Scientist: The target is a bacterial DUF2203 family protein: MKLFTVEEANRLLPKVRAIVEEIQRAHRQLRAFREEARRAAQKSEANGGIDGGALFAAALVGMSERILELETLGVQLKDCERGLVDFPHLRDGRVVLLCWHVGEGDQIEWWHEWDAGFAGRQRL

The starting nanobody, numbered sequentially along its chain, is: QVQLVESGGGLVQPRGSLRLSCAASGFTSSILSMSWYRQAPGKEREMVSTIVIDIGIINYSDSVKGRFTISRDNAKNTVYLHMNSLKPEDTAVYYCNAQLKRGRPWGQGTQVTVSS

Computed backbone of the complex, before any changes:
């Protein structure tokens, strides 16, 4: 686990945003593929083939690589659809989480207790 | 059923030294951090020192930096607070706290009294 100051997390935020947006894109692609496969199965059509399977595998690999990149930075991915991440931070003698998602601005404004999650967010 | 057992408190003269111990038992998952807090009569409980267990990062309050040292026995899940150059303002009940993934259990507290 890596601990971030607010300043360290903010410096990393442009890179984190780019990674998270790629994760969101891959997530949408995988969901769309599963929807298409479900519809094809309901119509008794052949499912798969080289093109369908290769595209699905590529999206999985790409998403996995981006998730690993976040983990290497010490950033926790909490919701890939919403683009929600947490940064471990030391506050008043305990480990808390700085909290941010893609729809927010270019600075981290929120934190929460380790066991509280998004709903328990408090403004910095 | 995590239990924290503090020991080592007592009466000591100014500029003296004391070692507090906190033994953690009954844990089922990893401990995120272990900390010492203190509360003097009529005051709010304040952080003294913290060790973040998995990375070994240590933090001290400004009031104790250079005088107190936190250390850990990894094999026993025990943390120590080595208190040197004690002052009357260090008089308080000292509490051990563990941060778990869920919950922050506290010890019973141990009294430290520094009097001339």
């Amino acid at each position: 686990m890596k601990l971030f100051t607010v300043e360290e997390a903010n410096r990393l935020l442009p890179k984190v945003r780019a990674i998270v947006e790629e994760i969101q894109r891959a997530h949408r692609q995988l969901r769309a593929f599963r929807e298409e496969a479900r519809r094809a199965a309901q119509k008794s059509e052949a499912n798969g083939g080289i093109d369908g399977g290769a595209l699905f595998a590529a999206a999985l690999v790409g998403m996995s690589e981006r998730i690993l990149e976040l983990e290497t930075l010490g950033v926790q991915l909490k919701d890939c659809e919403r683009g929600l991440v947490d940064f471990p931070h030391l506050r008043d003698g305990r480990v808390v989480l700085l909290c941010w998602h893609v729809g927010e601005g270019d600075q981290i404004e929120w934190w929460h207790e380790w066991d509280a999650g998004f709903a328990g967010r408090q403004r910095l | 059923q995590v239990q924290l057992v503090e020991s080592g408190g007592g009466l000591v003269q100014p500029r003296g030294s004391l070692r507090l111990s906190c033994a953690a038992s009954g844990f089922t998952s990893s401990i995120l951090s272990m900390s010492w807090y203190r509360q003097a009569p009529g005051k709010e409980r304040e952080m003294v020192s913290t060790i973040v267990i998995d990375i070994g990062i240590i933090n001290y309050s400004d009031s104790v930096k250079g005088r107190f040292t936190i250390s850990r026995d990894n094999a026993k899940n025990t943390v120590y607070l080595h208190m040197n150059s004690l002052k009357p303002e260090d008089t308080a009940v000292y509490y051990c706290n563990a941060q778990l993934k869920r919950g922050r259990p506290w010890g019973q507290g141990t009294q430290v009294t520094v009097s001339s």

Colleague: All structures and effects here are computed from predicted complexes, not measured.

Scientist: The first candidate is I55F in CDR2, where Ile55 rests against the target's Leu3. What happens?

Colleague: Predicted affinity falls sharply, and the model finds no reliable binding arrangement. The aromatic ring may be too bulky for this spot.

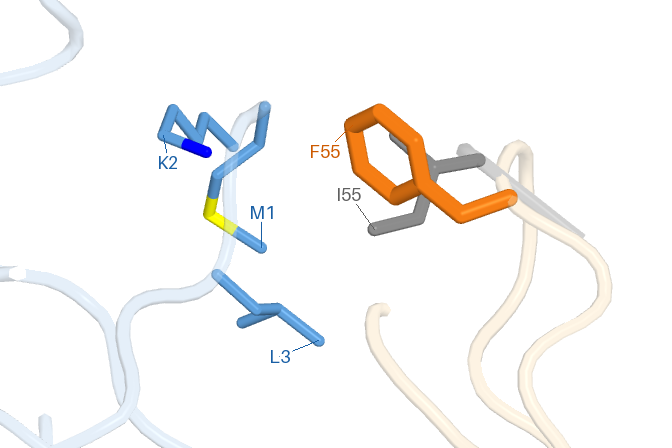
I55F near the target's Met1, Lys2 and Leu3, with the old side chain gray, the new one orange and target residues blue. Each close-up shows one of several predicted models, with close polar atoms joined by dashes; the text follows the consensus of the predictions, so the two can differ.

Scientist: What about D54G next door? Asp54 only grazes the target's Met1.

Colleague: That is a large predicted loss, with no convincing placement. So light a contact hardly explains it, but glycine may loosen CDR2.

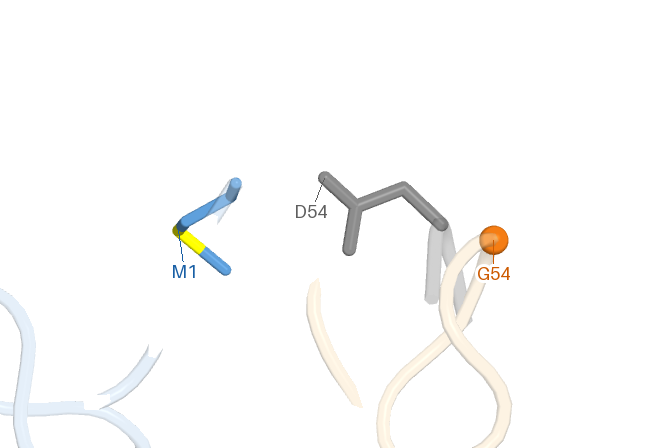
D54G beside the target's Met1.

Scientist: In CDR3, Arg102 brushes the target's Asp115. How does R102K fare?

Colleague: It scores level with the baseline, so arginine stays. Lysine keeps both the positive charge and the faint contact.

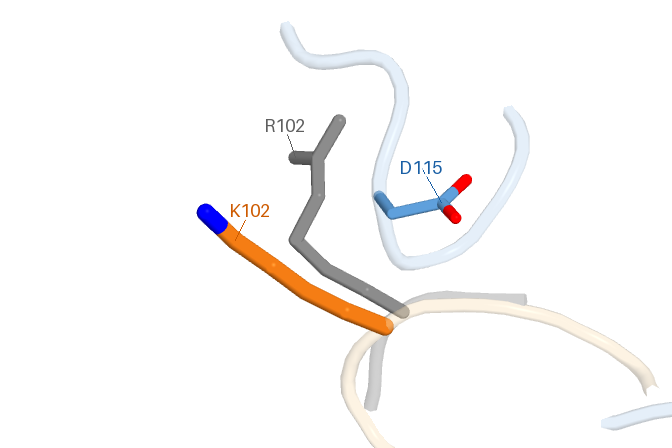
R102K beside the target's Asp115.

Scientist: Back in CDR2, Ile57 leans on the target's Leu3. And I57S?

Colleague: Computed binding goes up, making this the new baseline. Serine scarcely reaches Leu3, but the binder's Asp54 gains a hydrogen bond to the backbone of the target's Met1. The smaller side chain may let the loop settle against the target's N-terminus.

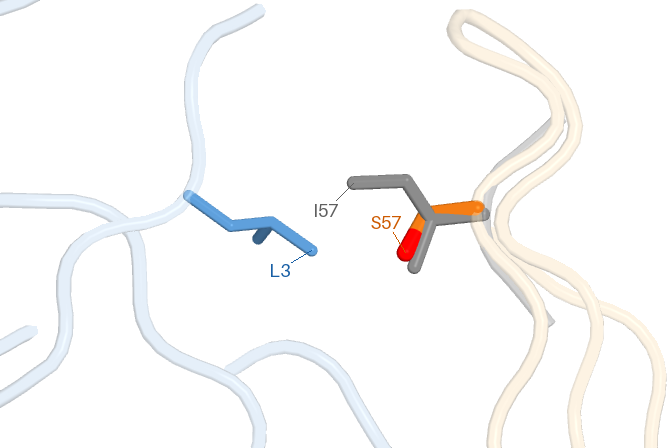
I57S beside the target's Leu3.

Scientist: Its neighbor Ile58 has no consistent contact with the target. Does I58T matter?

Colleague: It is predicted to be damaging. Threonine makes no lasting contact either, so the interface offers no explanation. Isoleucine perhaps supports the nanobody's own structure.

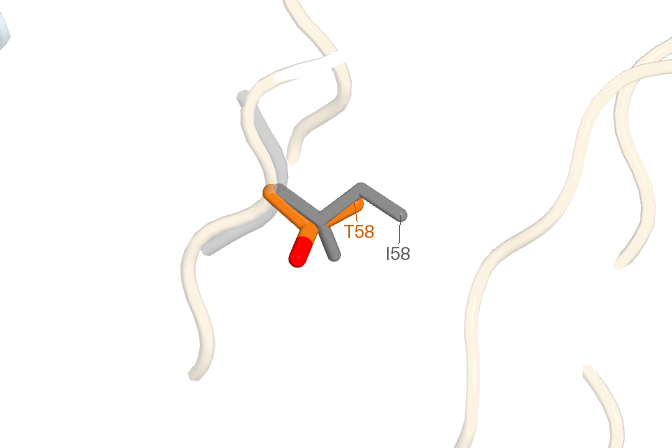
I58T, with no target residue close enough to show.

Scientist: In CDR1, Leu32 lies against the target's Trp114. What does L32I do?

Colleague: Predicted affinity is essentially unchanged, and leucine stays. Isoleucine keeps Trp114 and also reaches the target's Val95, so a similar hydrophobic group seems to serve equally well.

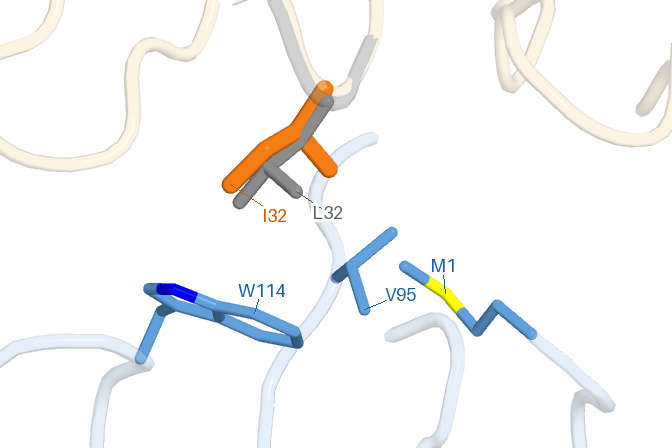
L32I near the target's Met1, Val95 and Trp114.

Scientist: Asp54 now hydrogen-bonds to the backbone of the target's Met1. What about D54K?

Colleague: This candidate scores below the baseline. Lysine loses the bond and holds no other target contact. Together with the glycine result, this suggests that aspartate's short, accepting side chain helps organize this loop.

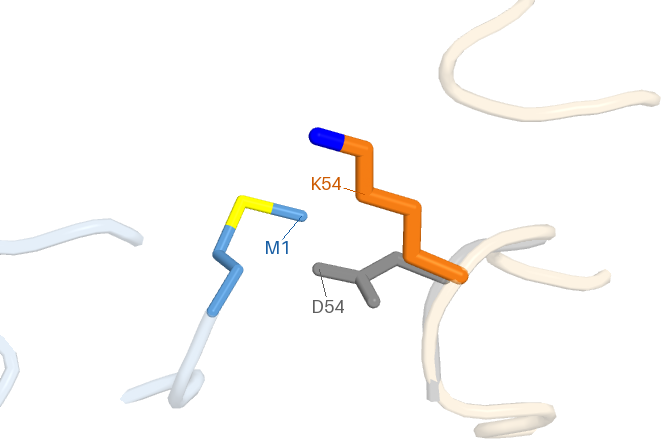
D54K beside the target's Met1.

Scientist: Asn59, also in CDR2, sits against the target's Leu90. How does N59H compare?

Colleague: It gives a predicted gain and joins I57S in the baseline. Histidine keeps the Leu90 contact, while the binder's Met47 now meets the target's Gly93, and Ile55 meets its Met1. The flat ring may cover leucine better and help seat the surrounding surface.

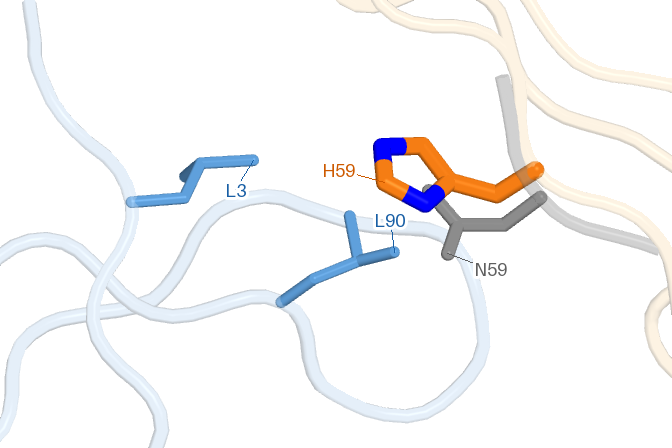
N59H near the target's Leu3 and Leu90.

Scientist: Thr50 in CDR2 nestles against the target's Gly93 and hydrogen-bonds to its backbone. And T50N?

Colleague: Computed binding goes down steeply. Asparagine keeps both interactions, though the binder's Met47 loses contact with the target's Asp92. That only partly accounts for the drop, and threonine's compact shape may matter as well as its bond.

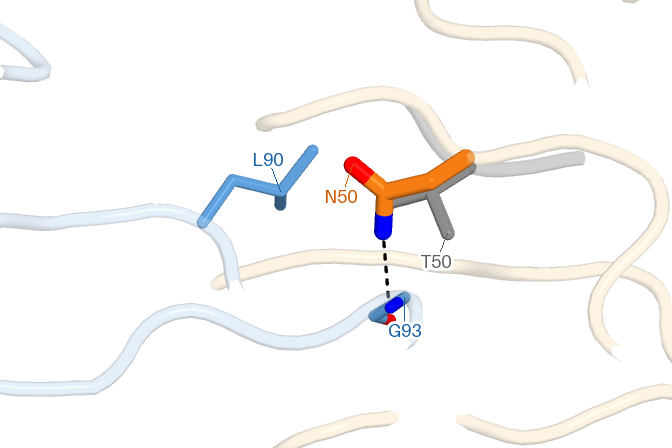
T50N near the target's Leu90 and Gly93.

Scientist: Nearby, Val52 presses on the target's Val95. What comes of V52M?

Colleague: It scores far below the baseline, and the complex becomes uncertain. Methionine is hydrophobic too, but probably too long for the space.

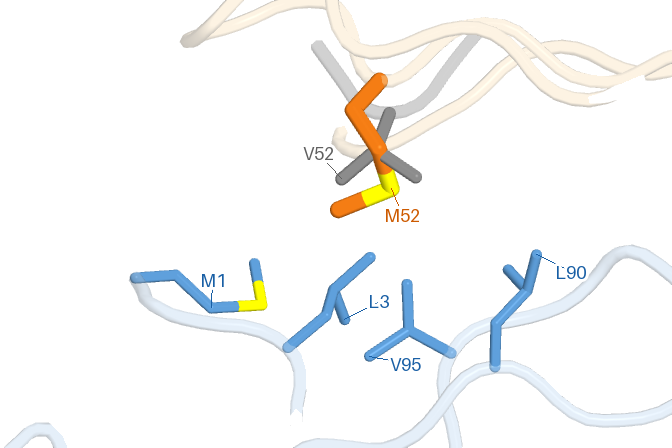
V52M laid onto the earlier pose, near the target's Met1, Leu3, Leu90 and Val95.

Scientist: Arg104 in CDR3 lies against the target's Arg94, bringing two positive charges together. What does R104D do?

Colleague: Predicted affinity falls. Aspartate forms a salt bridge with Arg94, the binder's Ser33 bonds to the target's Gly93 backbone, and Val52 reaches its Leu3. However, the binder loses Met47's contact with Gly93, Thr50's hydrogen bond to it, and Gly103's backbone bond to the target's Asp115. The new charge pair seems to shift the interface at too high a cost.

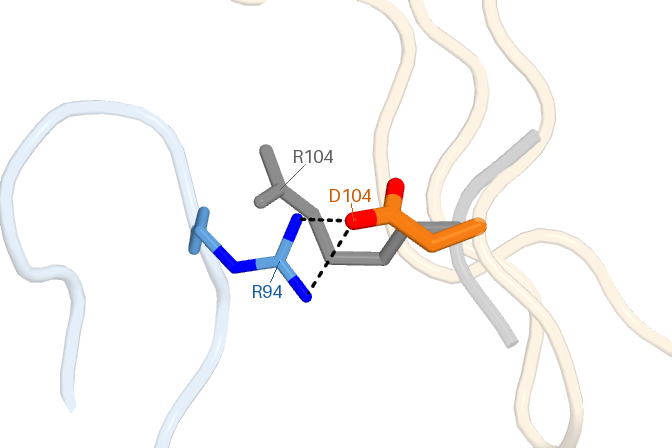
R104D beside the target's Arg94.

Scientist: Lys101, in the same loop, skims the target's Trp114 and Asp115. And K101R?

Colleague: The mutation is predicted to be tolerated, without benefit, so it isn't kept. Arginine makes the same glancing contacts, as might be expected at the interface's edge.

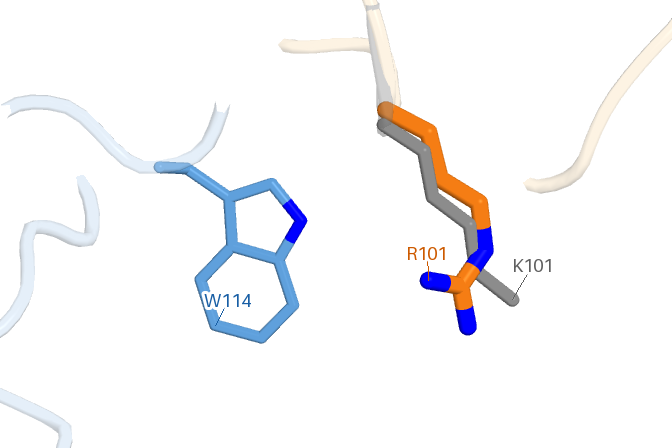
K101R beside the target's Trp114.

Scientist: Ser33 in CDR1 just reaches the target's Gly93. How does S33I fare?

Colleague: The predicted loss is large, and no dependable pose emerges. A light contact need not mean spare room, and isoleucine may crowd the target's backbone.

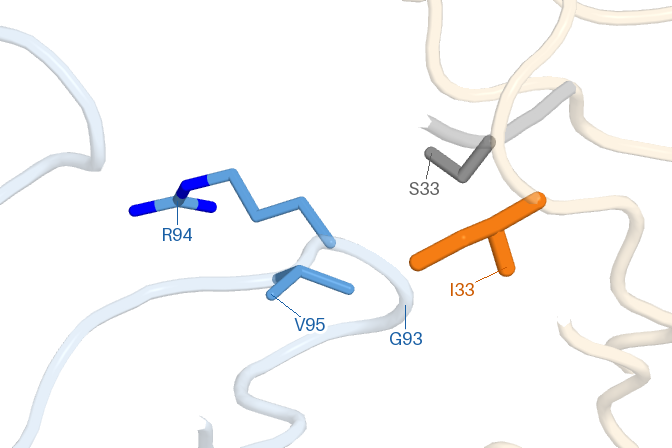
S33I near the target's Gly93, Arg94 and Val95.

Scientist: Returning to Leu32, against the target's Trp114, what about L32D?

Colleague: Computed binding goes down heavily, leaving the nanobody's placement in doubt. Since isoleucine is tolerated here, the likely problem is putting a charge where tryptophan favors a nonpolar partner.

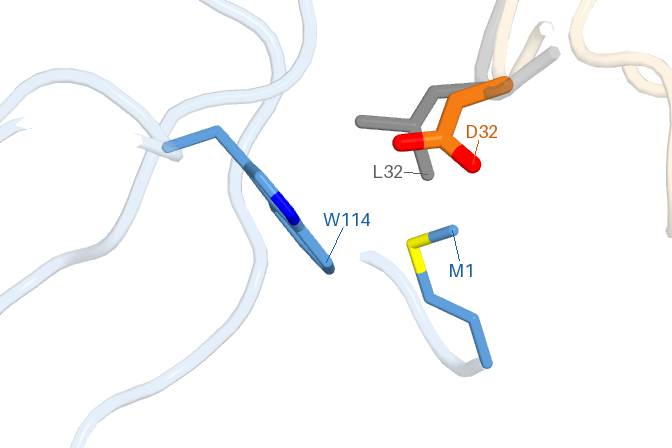
L32D laid onto the earlier pose, near the target's Met1 and Trp114.

Scientist: And V52W, at the valine that meets the target's Val95?

Colleague: This is predicted to be severely damaging, with no trustworthy complex. As with methionine, a larger side chain apparently cannot fit.

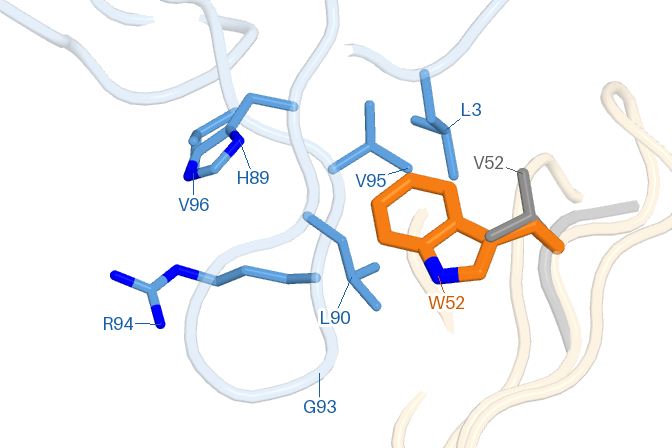
V52W laid onto the earlier pose, near the target's Leu3, Leu90, Val95 and neighboring residues.

Scientist: T50M replaces the threonine that touches and bonds to the target's Gly93. What follows?

Colleague: Predicted affinity falls a long way, and the model cannot settle on a pose. Methionine lacks the hydroxyl, but asparagine fares badly even with the bond intact, so size and shape probably count too.

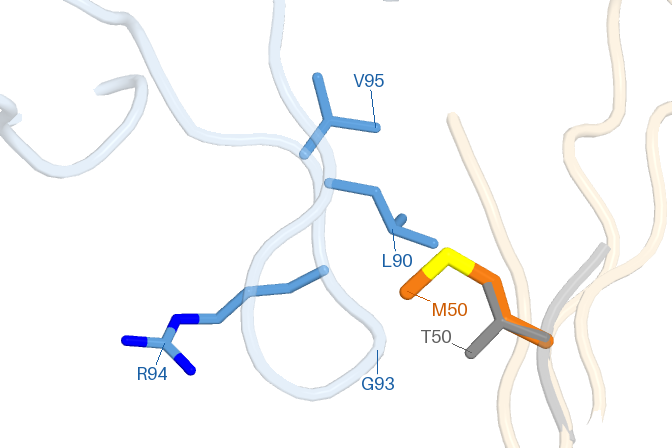
T50M laid onto the earlier pose, near the target's Leu90, Gly93, Arg94 and Val95.

Scientist: What does S33Y do to the serine that grazes the target's Gly93?

Colleague: It scores below the baseline. The nanobody adopts a different pose, with tyrosine against the target's Leu30 and Arg34. The ring likely has no room at the original site.

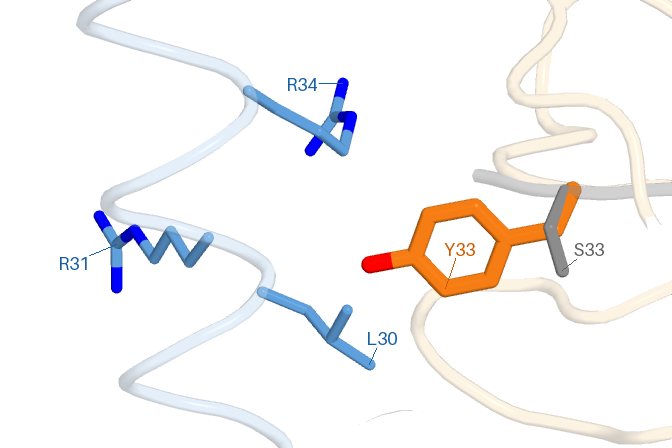
S33Y with the old binder laid onto the new pose, near the target's Leu30, Arg31 and Arg34.

Scientist: And S33D, at that same light contact with Gly93?

Colleague: It brings a large predicted loss and no credible docking. Hydrophobic, aromatic and acidic replacements all do worse, which suggests the position needs something as small as serine.

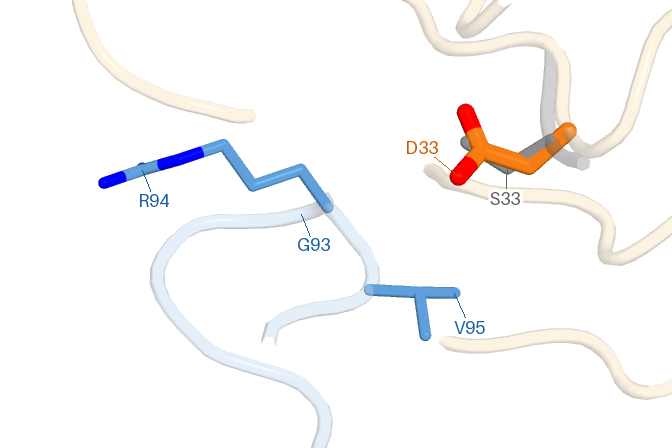
S33D laid onto the earlier pose, near the target's Gly93, Arg94 and Val95.

Scientist: Which design comes out best overall?

Colleague: The one carrying I57S and N59H. It scores far above the starting nanobody, with a confidently predicted interface: QVQLVESGGGLVQPRGSLRLSCAASGFTSSILSMSWYRQAPGKEREMVSTIVIDIGSIHYSDSVKGRFTISRDNAKNTVYLHMNSLKPEDTAVYYCNAQLKRGRPWGQGTQVTVSS

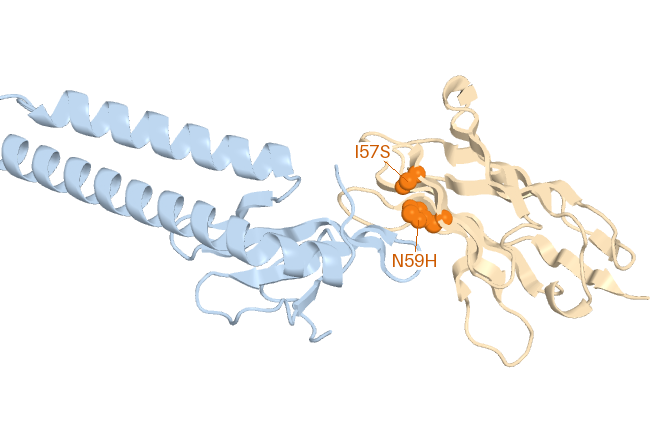
The final complex, with the target pale blue, the binder pale orange and the side chains that differ from the start as orange spheres.

Scientist: So what does this target want from a binder?

Colleague: The predictions favor a close fit around the target's Asp92 to Val95. The binder's Ser35 and Thr50 hydrogen-bond to the Gly93 backbone, Tyr37 to that of Asp92, and Gln99 to that of Val95. Met47 covers Asp92 and Gly93, while Gly103 bonds to the target's Asp115. Of these binder residues, only Thr50 is varied, and neither replacement matches it.

Around that center, they favor modest hydrophobic side chains: leucine or isoleucine at binder position 32 for the target's Trp114, valine at 52 for Val95, and isoleucine at 55 for Met1 and Leu3. They also prefer aspartate at 54 to bond with Met1, a small serine at 57, histidine at 59 against Leu90, and isoleucine retained at 58. Lysine and arginine serve equally at 101 and 102.

They argue against extra bulk at binder positions 33, 50, 52 and 55, and against aspartate at 32. Arg104 is also preferred to aspartate despite facing the target's Arg94, since that salt bridge comes at the expense of other contacts.